Sequence variants of a nanobody against a bacterial integron cassette protein

The target was an integron cassette protein from bacteria.

Target sequence: MNSKKPGASISPVEVVQIFGDGLQIRTHQGEFFLSYDDFPWFLDAPVGALRNVEEPAPGHFHWPELDVDLTDEMLAHPERFPLKSRL

Starting nanobody, the first reference: QVQLVESGGGLVQPRGSLRLSCAASGFTIRYAIVSWYRQAPGKEREMVSTIRIRRGITNYSDSVKGRFTISRDNAKNTVYLHMNSLKPEDTAVYYCNADKGFRNPWGQGTQVTVSS

Predicted complex (target, then binder):
């Protein structure tokens, strides 16, 4: 079988560490700190759900237990994607 | 497929009440930020209320504060907007939006009309 079909994930995206104010993730492009201020979907999520991240397509990341979808651009440039909440 | 459906709009008299529903399918709202917006004829769409579902943290525009209440029911995958003390200026199409990061689905809207 000479197919180059990937498994469930096509890259080794992983959550490196979880801090009180955010999480550090590693992607093909490097490591990123995702603060809960910029990425509020992760605040108070279970550790197992936070660690369960996939890259179903290059530069597209999905947390299946949270139904959160992020892109490379959002990780590197959260200022381009301001939260719609006016809190 | 990912979908939001608003319901519960209608014609109501001033000082009346309505409850709008925003039902999600194809995804969980549990970790989302869900907002209600409204758009009156000839006006720009404006945010009415928002809820960070996980924490239950809510916010309201000044024009509805004290009259409207946003709530969620995670078991039904649904967000509500309880509207009380309705005024003619509340007449608009009401939309819900779920912020899940890259994908931010919108509902089709539900019409609320407060008779003058």
């Amino acid at each position: 079988m000479n197919s180059k079909k990937p498994g469930a994930s096509i890259s080794p995206v992983e959550v490196v560490q979880i801090f009180g104010d955010g999480l550090q993730i590693r992607t093909h492009q490097g490591e990123f700190f995702l603060s809960y201020d910029d990425f509020p979907w992760f605040l108070d999520a279970p550790v197992g759900a936070l660690r369960n991240v996939e890259e179903p397509a290059p530069g597209h990341f999905h947390w299946p237990e949270l139904d959160v979808d992020l892109t490379d651009e959002m990780l590197a440039h959260p200022e381009r994607f301001p939260l719609k909440s006016r809190l | 497929q990912v979908q939001l459906v608003e319901s519960g709009g209608g014609l109501v008299q001033p000082r009346g009440s309505l409850r709008l529903s925003c039902a999600a399918s194809g995804f969980t709202i549990r970790y989302a930020i869900v907002s209600w917006y409204r758009q009156a004829p000839g006006k720009e769409r404006e945010m009415v209320s928002t809820i960070r579902i996980r924490r239950g943290i809510t916010n309201y525009s000044d024009s509805v504060k004290g009259r409207f209440t946003i709530s969620r029911d995670n078991a039904k995958n649904t967000v509500y907007l309880h509207m009380n003390s309705l005024k003619p200026e509340d007449t608009a199409v009401y939309y819900c939006n779920a912020d899940k990061g890259f994908r931010n689905p919108w509902g089709q809207g539900t019409q609320v009309t407060v008779s003058s």

Residues are numbered sequentially along each chain. All structures, and the direction of every change in binding, came from computation; none was checked by measurement.

The first variant carried R54M+N97L+F102I. In the reference, binder R54 (CDR2) lay against target D44 and its side chain hydrogen-bonded to the D44 backbone. N97 (CDR3) had no steady target contact, and F102 (CDR3) lay against target H60, D69 and T71. The variant ranked lower in the prediction, and the reference was kept. M54 still touched D44 but lost the hydrogen bond, L97 reached K84, and I102 exchanged H60 for M74. Loss of the polar contact at 54 and of the aromatic ring at 102 may both have contributed.

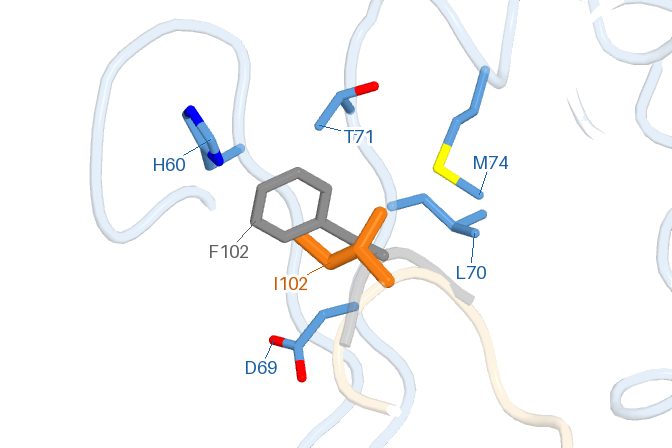
Close-up of F102I near target H60, D69, L70, T71 and M74, with the old side chain in gray, the new one in orange and target residues in blue. These views use one predicted model apiece and draw its polar contacts as dashes; the text goes by what most predictions agree on, which may be fewer bonds.

The next variant combined F27Y+I33L+F102M. Binder F27 (CDR1) lay against target D67, I33 (CDR1) against P40, and F102 against H60, D69 and T71. It ranked far lower in the prediction, so the reference stood. The model gave no dependable placement, leaving the new contacts unreadable. Methionine's lack of an aromatic ring at 102 is one plausible factor, but the mutations were not separated.

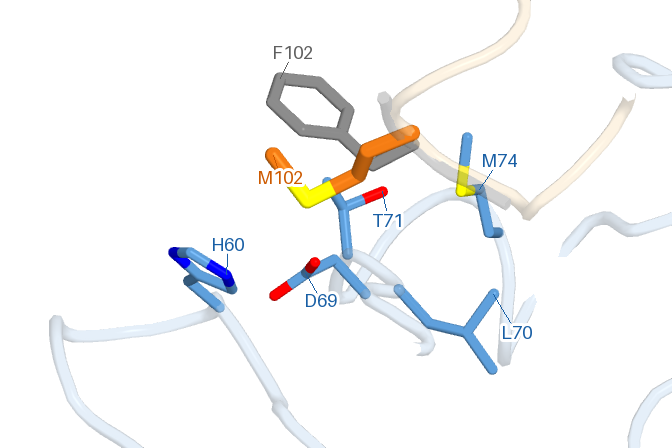
Close-up of F102M with target H60, D69, L70, T71 and M74.

R54W+N97S followed. R54 again supplied the contact and side-chain hydrogen bond at target D44, while N97 touched nothing steadily. The variant came out behind in the prediction and was not carried forward. W54 spread over D44, A45 and P46, and binder K100 gained a salt bridge with D67, yet the hydrogen bond from position 54 was gone. Its loss probably outweighed the added surface.

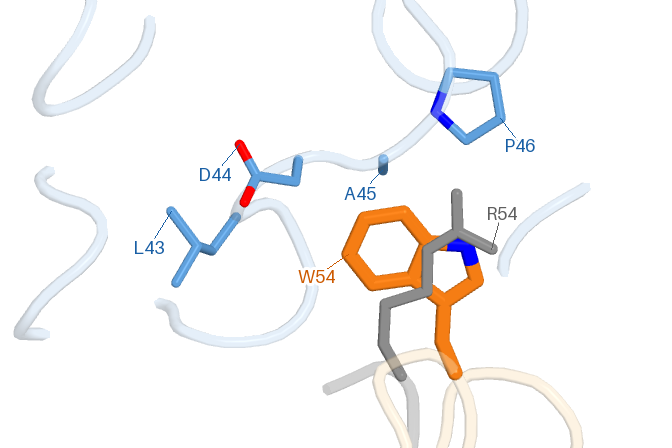
Close-up of R54W with target L43, D44, A45 and P46.

F27L+Y31W+N59D altered both heavy-chain loops CDR1 and CDR2. F27 lay against target D67, Y31 against A45, P46 and L66, and N59 against L87. The modelled interface deteriorated, and the reference was retained. L27 made only slight contact with D67, W31 kept L66 but lost A45 and P46, and D59 still met L87. Binder K100 and R103 gained salt bridges with D67, which evidently did not compensate. The larger ring at 31 may have fitted less well than tyrosine.

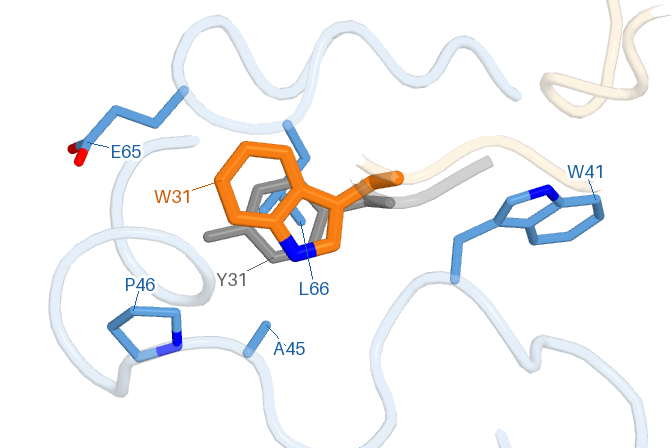
Close-up of Y31W with target W41, A45, P46, E65 and L66.

A32M+N104Q came next. A32 (CDR1) made slight contact with target W41, and N104 (CDR3) had no steady contact. This variant ranked higher in the prediction and became the new reference, with both mutations carried forward. M32 lay against D67 and Q104 brushed K84, while binder M47 lost R86. These modest changes only partly explain the gain, and neither mutation was isolated.

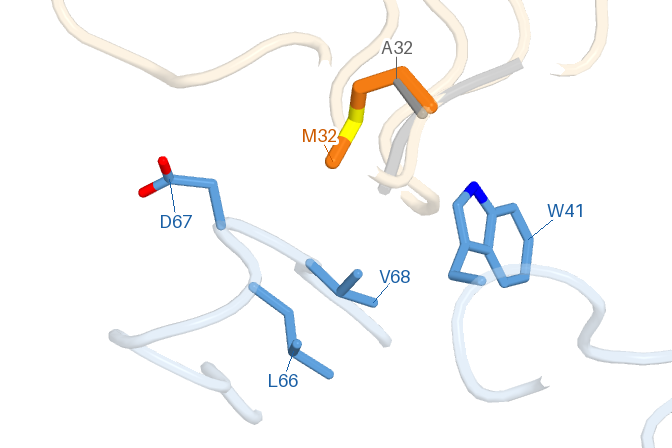
Close-up of A32M with target W41, L66, D67 and V68.

In this reference, T28H+N59G+K100I were introduced together. T28 (CDR1) made a backbone hydrogen bond to target D67. N59 lay against L87, and its side chain hydrogen-bonded to the S85 backbone. The K100 side chain hydrogen-bonded to the D67 backbone and formed a salt bridge with D69, with a further backbone pairing to D69. The variant ranked far lower in the prediction and was dropped. No reliable arrangement emerged, but isoleucine cannot replace lysine's charge among these acidic residues, a likely contributor.

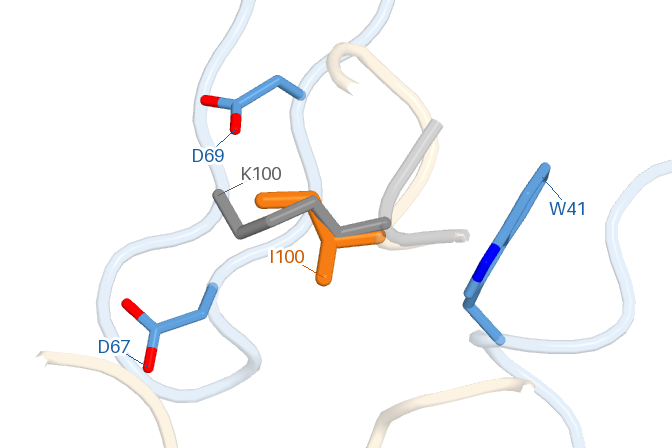
Close-up of K100I, the variant laid onto the earlier design's pose, with target W41, D67 and D69.

Y31H+G101S+R103A was tried on the same reference. Y31 lay against target A45, P46 and L66, G101 (CDR3) grazed W41, D69, L70 and M74, and R103 (CDR3) formed a salt bridge with D69. The modelled interface deteriorated greatly, leaving the reference unchanged. The new residues could not be placed with confidence. Removing the positive charge at 103 was probably unfavorable, though its share cannot be separated.

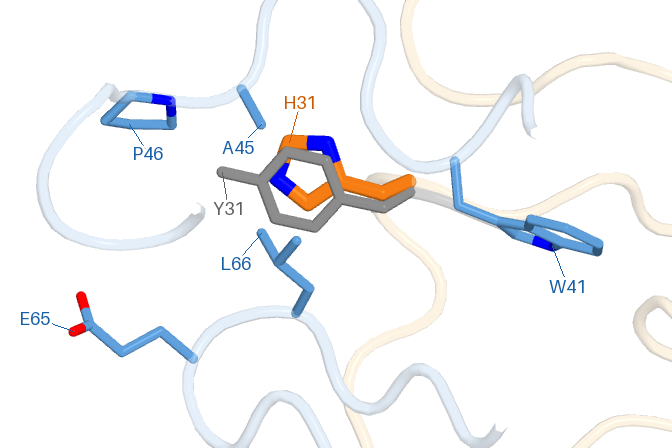
Close-up of Y31H, the variant laid onto the earlier design's pose, with target W41, A45, P46, E65 and L66.

Another variant held T28Y+R52Q+R55H. T28 made its backbone hydrogen bond to target D67. R52 (CDR2) lay against S85 with the like-charged R86 nearby, and R55 (CDR2) touched L43 and formed a salt bridge with D44. It came out far behind in the prediction and was not adopted. Again the model was unsure of the pose. Histidine is usually less positively charged than arginine, so a weakened pairing with D44 may have mattered.

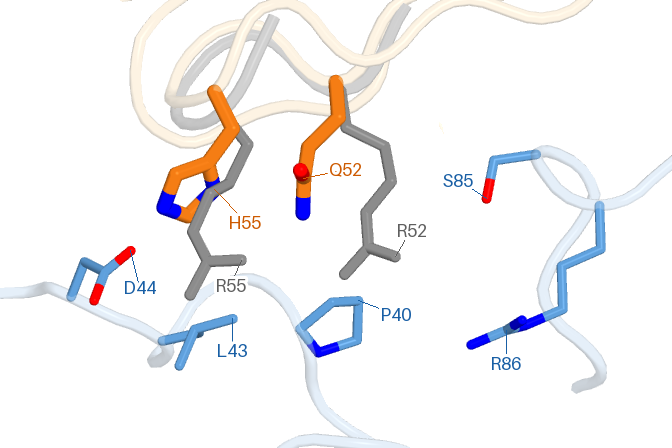
Close-up of R52Q and R55H, the variant laid onto the earlier design's pose, with target P40, L43, D44, S85 and R86.

G101N+F102I changed neighboring CDR3 residues. G101 made slight contact with target W41, D69, L70 and M74; F102 lay against H60, D69 and T71 and paired with D69 through the backbone. The variant ranked far lower in the prediction, and the reference remained. Its placement was too uncertain for contacts to be compared. Asparagine's added bulk may have been hard to accommodate where glycine had sat, alongside the loss of the ring at 102.

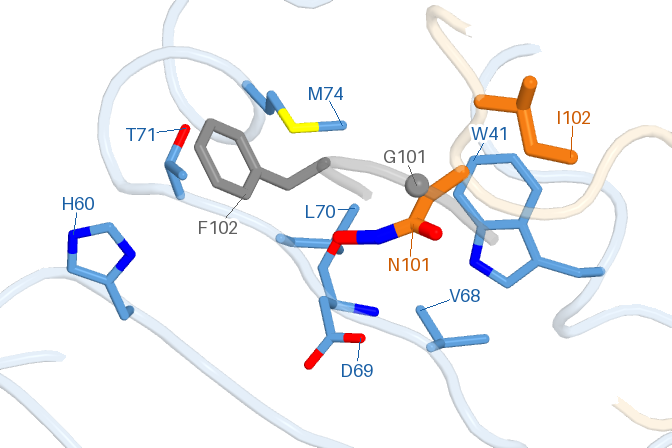
Close-up of G101N and F102I with target W41, H60, V68, D69, L70, T71 and M74.

D99E+F102H+Q104N also fell within CDR3. D99 touched target W41 and hydrogen-bonded to it through the backbone, F102 contacted H60, D69 and T71, and Q104 brushed K84. The variant ranked higher in the prediction and became the reference, carrying all three mutations. E99 kept the backbone bond to W41, lay against L83 and K84, and hydrogen-bonded through its side chain to S85 and to the backbones of K84 and S85. H102 kept D69 and T71 but not H60, while N104 had no steady contact. The longer acidic side chain at 99 probably helped, though the mutations were not separated.

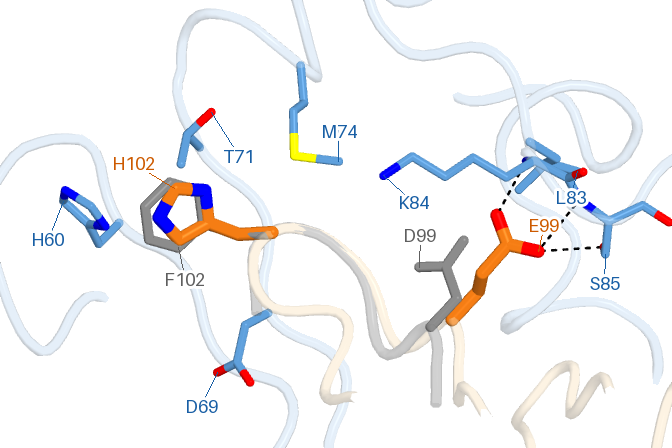
Close-up of F102H and D99E with target H60, D69, T71, M74, L83, K84 and S85.

F27Y+I33T+H102N was then built on the updated reference. F27 lay against target D67, I33 against P40 and L83, and H102 against D69 and T71, with a backbone pairing to D69. The modelled interface deteriorated sharply, and the mutations were discarded. No trustworthy pose was available. Asparagine lacks histidine's aromatic ring, which may have weakened the contact at 102, but the other substitutions could also have contributed.

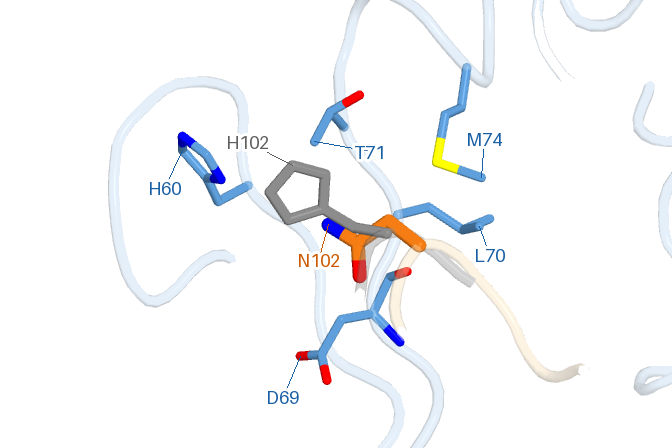
Close-up of H102N with target H60, D69, L70, T71 and M74.

R52Y+N59G+K100V formed another combination. R52 made slight contact with target P40, N59 lay against L87, and K100 held D67 and D69 through its side-chain hydrogen bond, salt bridge and backbone pairing. The variant ranked far lower in the prediction, so nothing was carried forward. Its binding position was not resolved convincingly. Valine, being uncharged, could not reproduce lysine's salt bridge, a probable part of the loss.

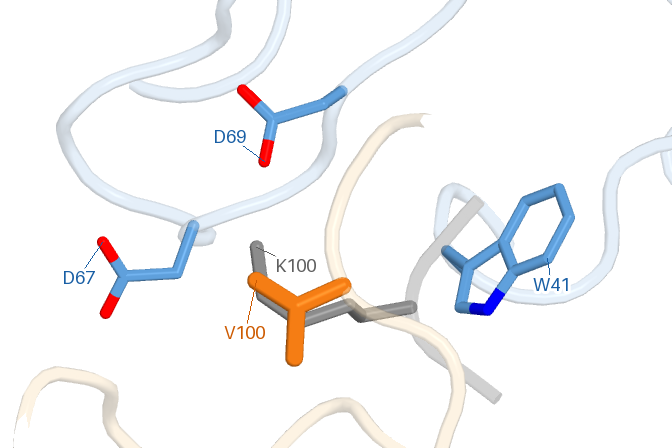
Close-up of K100V, the variant laid onto the earlier design's pose, with target W41, D67 and D69.

F27M+I53V changed one residue in CDR1 and one in CDR2. F27 lay against target D67; I53 had no steady contact. The variant came out behind in the prediction, and the reference was kept. M27 only grazed D67, and binder T28 also lost its packing there, although K100 gained a salt bridge with D67. The thinner contact from CDR1 may have contributed; V53 remained without a steady contact.

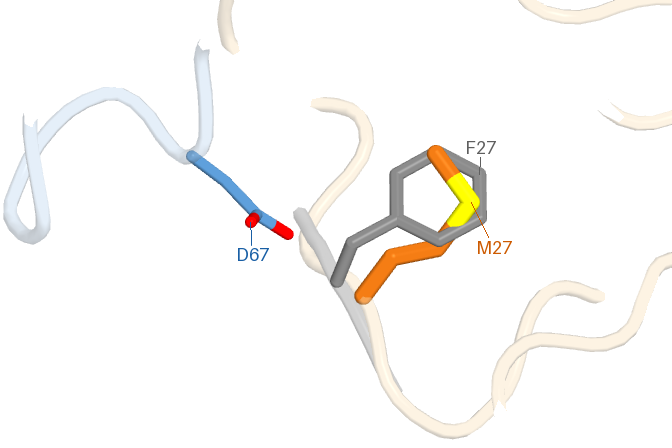
Close-up of F27M with target D67.

Y31D+R54D placed acids at two positions. Y31 lay against target A45, P46 and L66, while the R54 side chain hydrogen-bonded to the D44 backbone. The variant ranked far lower in the prediction and was rejected. The modelled pose was not dependable. Negative charge near the acidic D44 was probably unfavorable, but the two mutations cannot be judged separately.

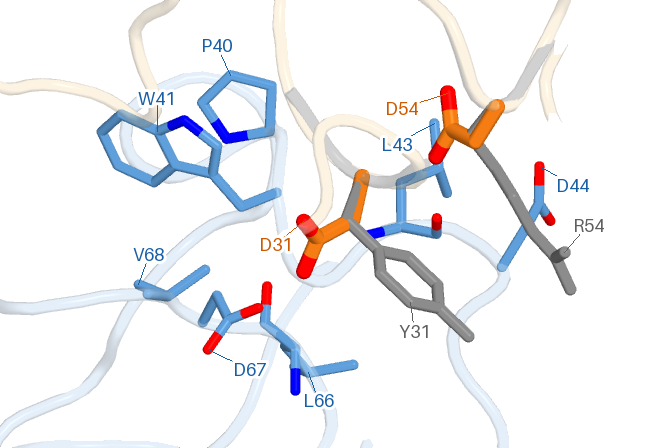
Close-up of Y31D and R54D, the variant laid onto the earlier design's pose, with target P40, W41, L43, D44, L66, D67 and V68.

T28H+Y31V+K100M again changed CDR1 and CDR3. T28 lay against target D67 and hydrogen-bonded to it through the backbone, Y31 contacted A45, P46 and L66, and K100 engaged D67 and D69. The modelled interface deteriorated greatly, and the reference stood. H28 retained only the backbone bond, V31 only L66, and M100 only the backbone pairing with D69. The loss of lysine's charge and tyrosine's larger surface offers a likely joint explanation.

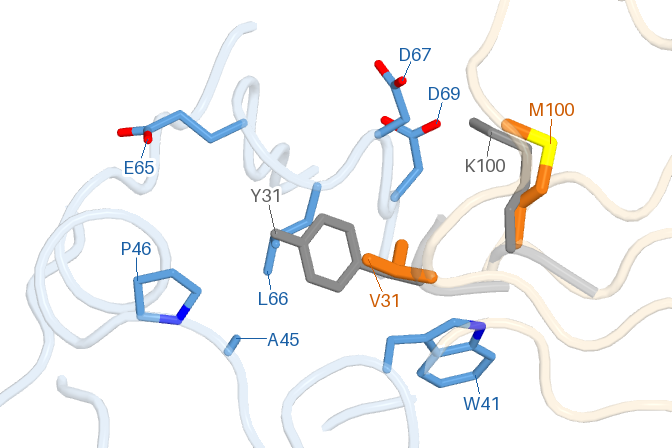
Close-up of K100M and Y31V with target W41, A45, P46, E65, L66, D67 and D69.

F27M+M32A+I57S was next. F27 and M32 both lay against target D67, and I57 (CDR2) had no steady contact. The variant ranked higher in the prediction and replaced the reference, with all three mutations retained. M27 grazed D67, A32 grazed W41, and S57 still touched nothing steadily. K100 lost its pairing and salt bridge with D69 but gained contact with W41 and V68 and a side-chain hydrogen bond to the L66 backbone. This rearrangement may have helped, but the contacts do not show which mutation was responsible.

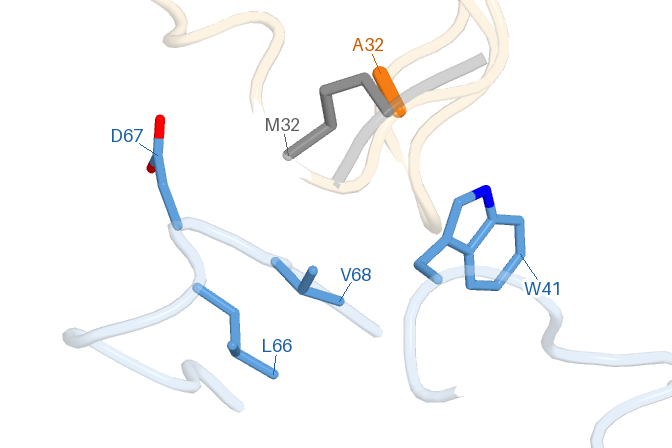
Close-up of M32A with target W41, L66, D67 and V68.

The last variant carried Y31M+T50F+E99M. Y31 lay against target A45, P46 and L66, and T50 (CDR2) grazed S85. E99 touched L83 and K84, formed a salt bridge with K84, and hydrogen-bonded to S85 and nearby backbone. The variant ranked far lower in the prediction and was not carried forward. Its pose was unreliable. Methionine could not supply glutamate's charge opposite K84, a probable factor within the combined change.

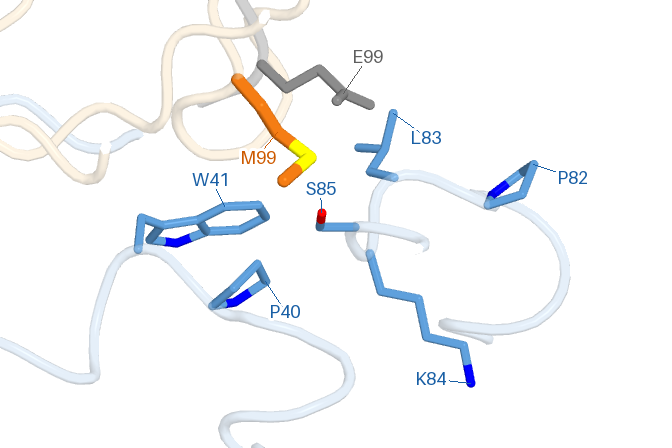
Close-up of E99M with target P40, W41, P82, L83, K84 and S85.

The overall best design was therefore the reference that had entered this last comparison. Relative to the start it carried F27M+I57S+D99E+F102H, positions 32 and 104 having returned to their original residues, and it ranked far higher in the prediction.

Final nanobody: QVQLVESGGGLVQPRGSLRLSCAASGMTIRYAIVSWYRQAPGKEREMVSTIRIRRGSTNYSDSVKGRFTISRDNAKNTVYLHMNSLKPEDTAVYYCNAEKGHRNPWGQGTQVTVSS

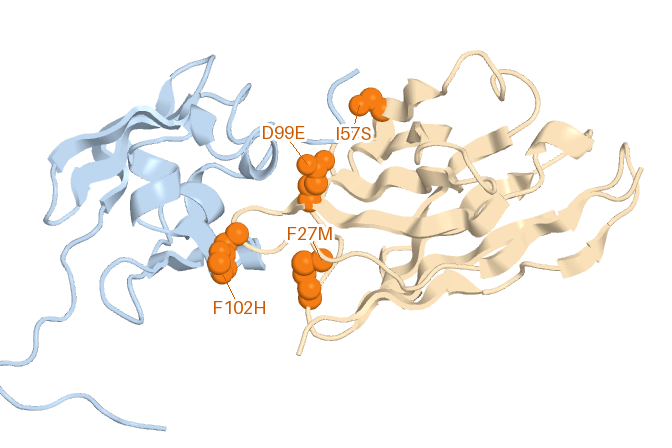
The whole final complex, with the target in pale blue, the binder in pale orange and side chains that differ from the start shown as orange spheres.

For this target, the predictions favored a binder with positive charge facing the acidic D67–D69 strand. K100 was best left as lysine: isoleucine, valine and methionine all accompanied large losses, always within combinations. R103 complemented it with salt bridges to D67 and D69 in the final model. In CDR2, R55 paired with D44, and R54 hydrogen-bonded to the D44 backbone; methionine, tryptophan and aspartate at 54 all came in lower-ranked variants.

At the other edge, position 99 favored an acid long enough to reach K84 and S85, as glutamate did. Position 102 favored an aromatic ring, with histidine in the best design, while isoleucine, methionine and asparagine appeared only in variants that ranked lower. Y31 was best kept as tyrosine against A45, P46 and L66, since every replacement tried there accompanied a loss. G101 was best left small.

Some lessons stayed open. Methionine at 27 appeared in both a lower-ranked and a higher-ranked variant, and position 32 changed in both directions within variants that ranked higher, so neither supports a firm rule. The predictions advised most strongly against removing charge at 100 or placing acids beside D44, with the caution that these changes were never tested alone.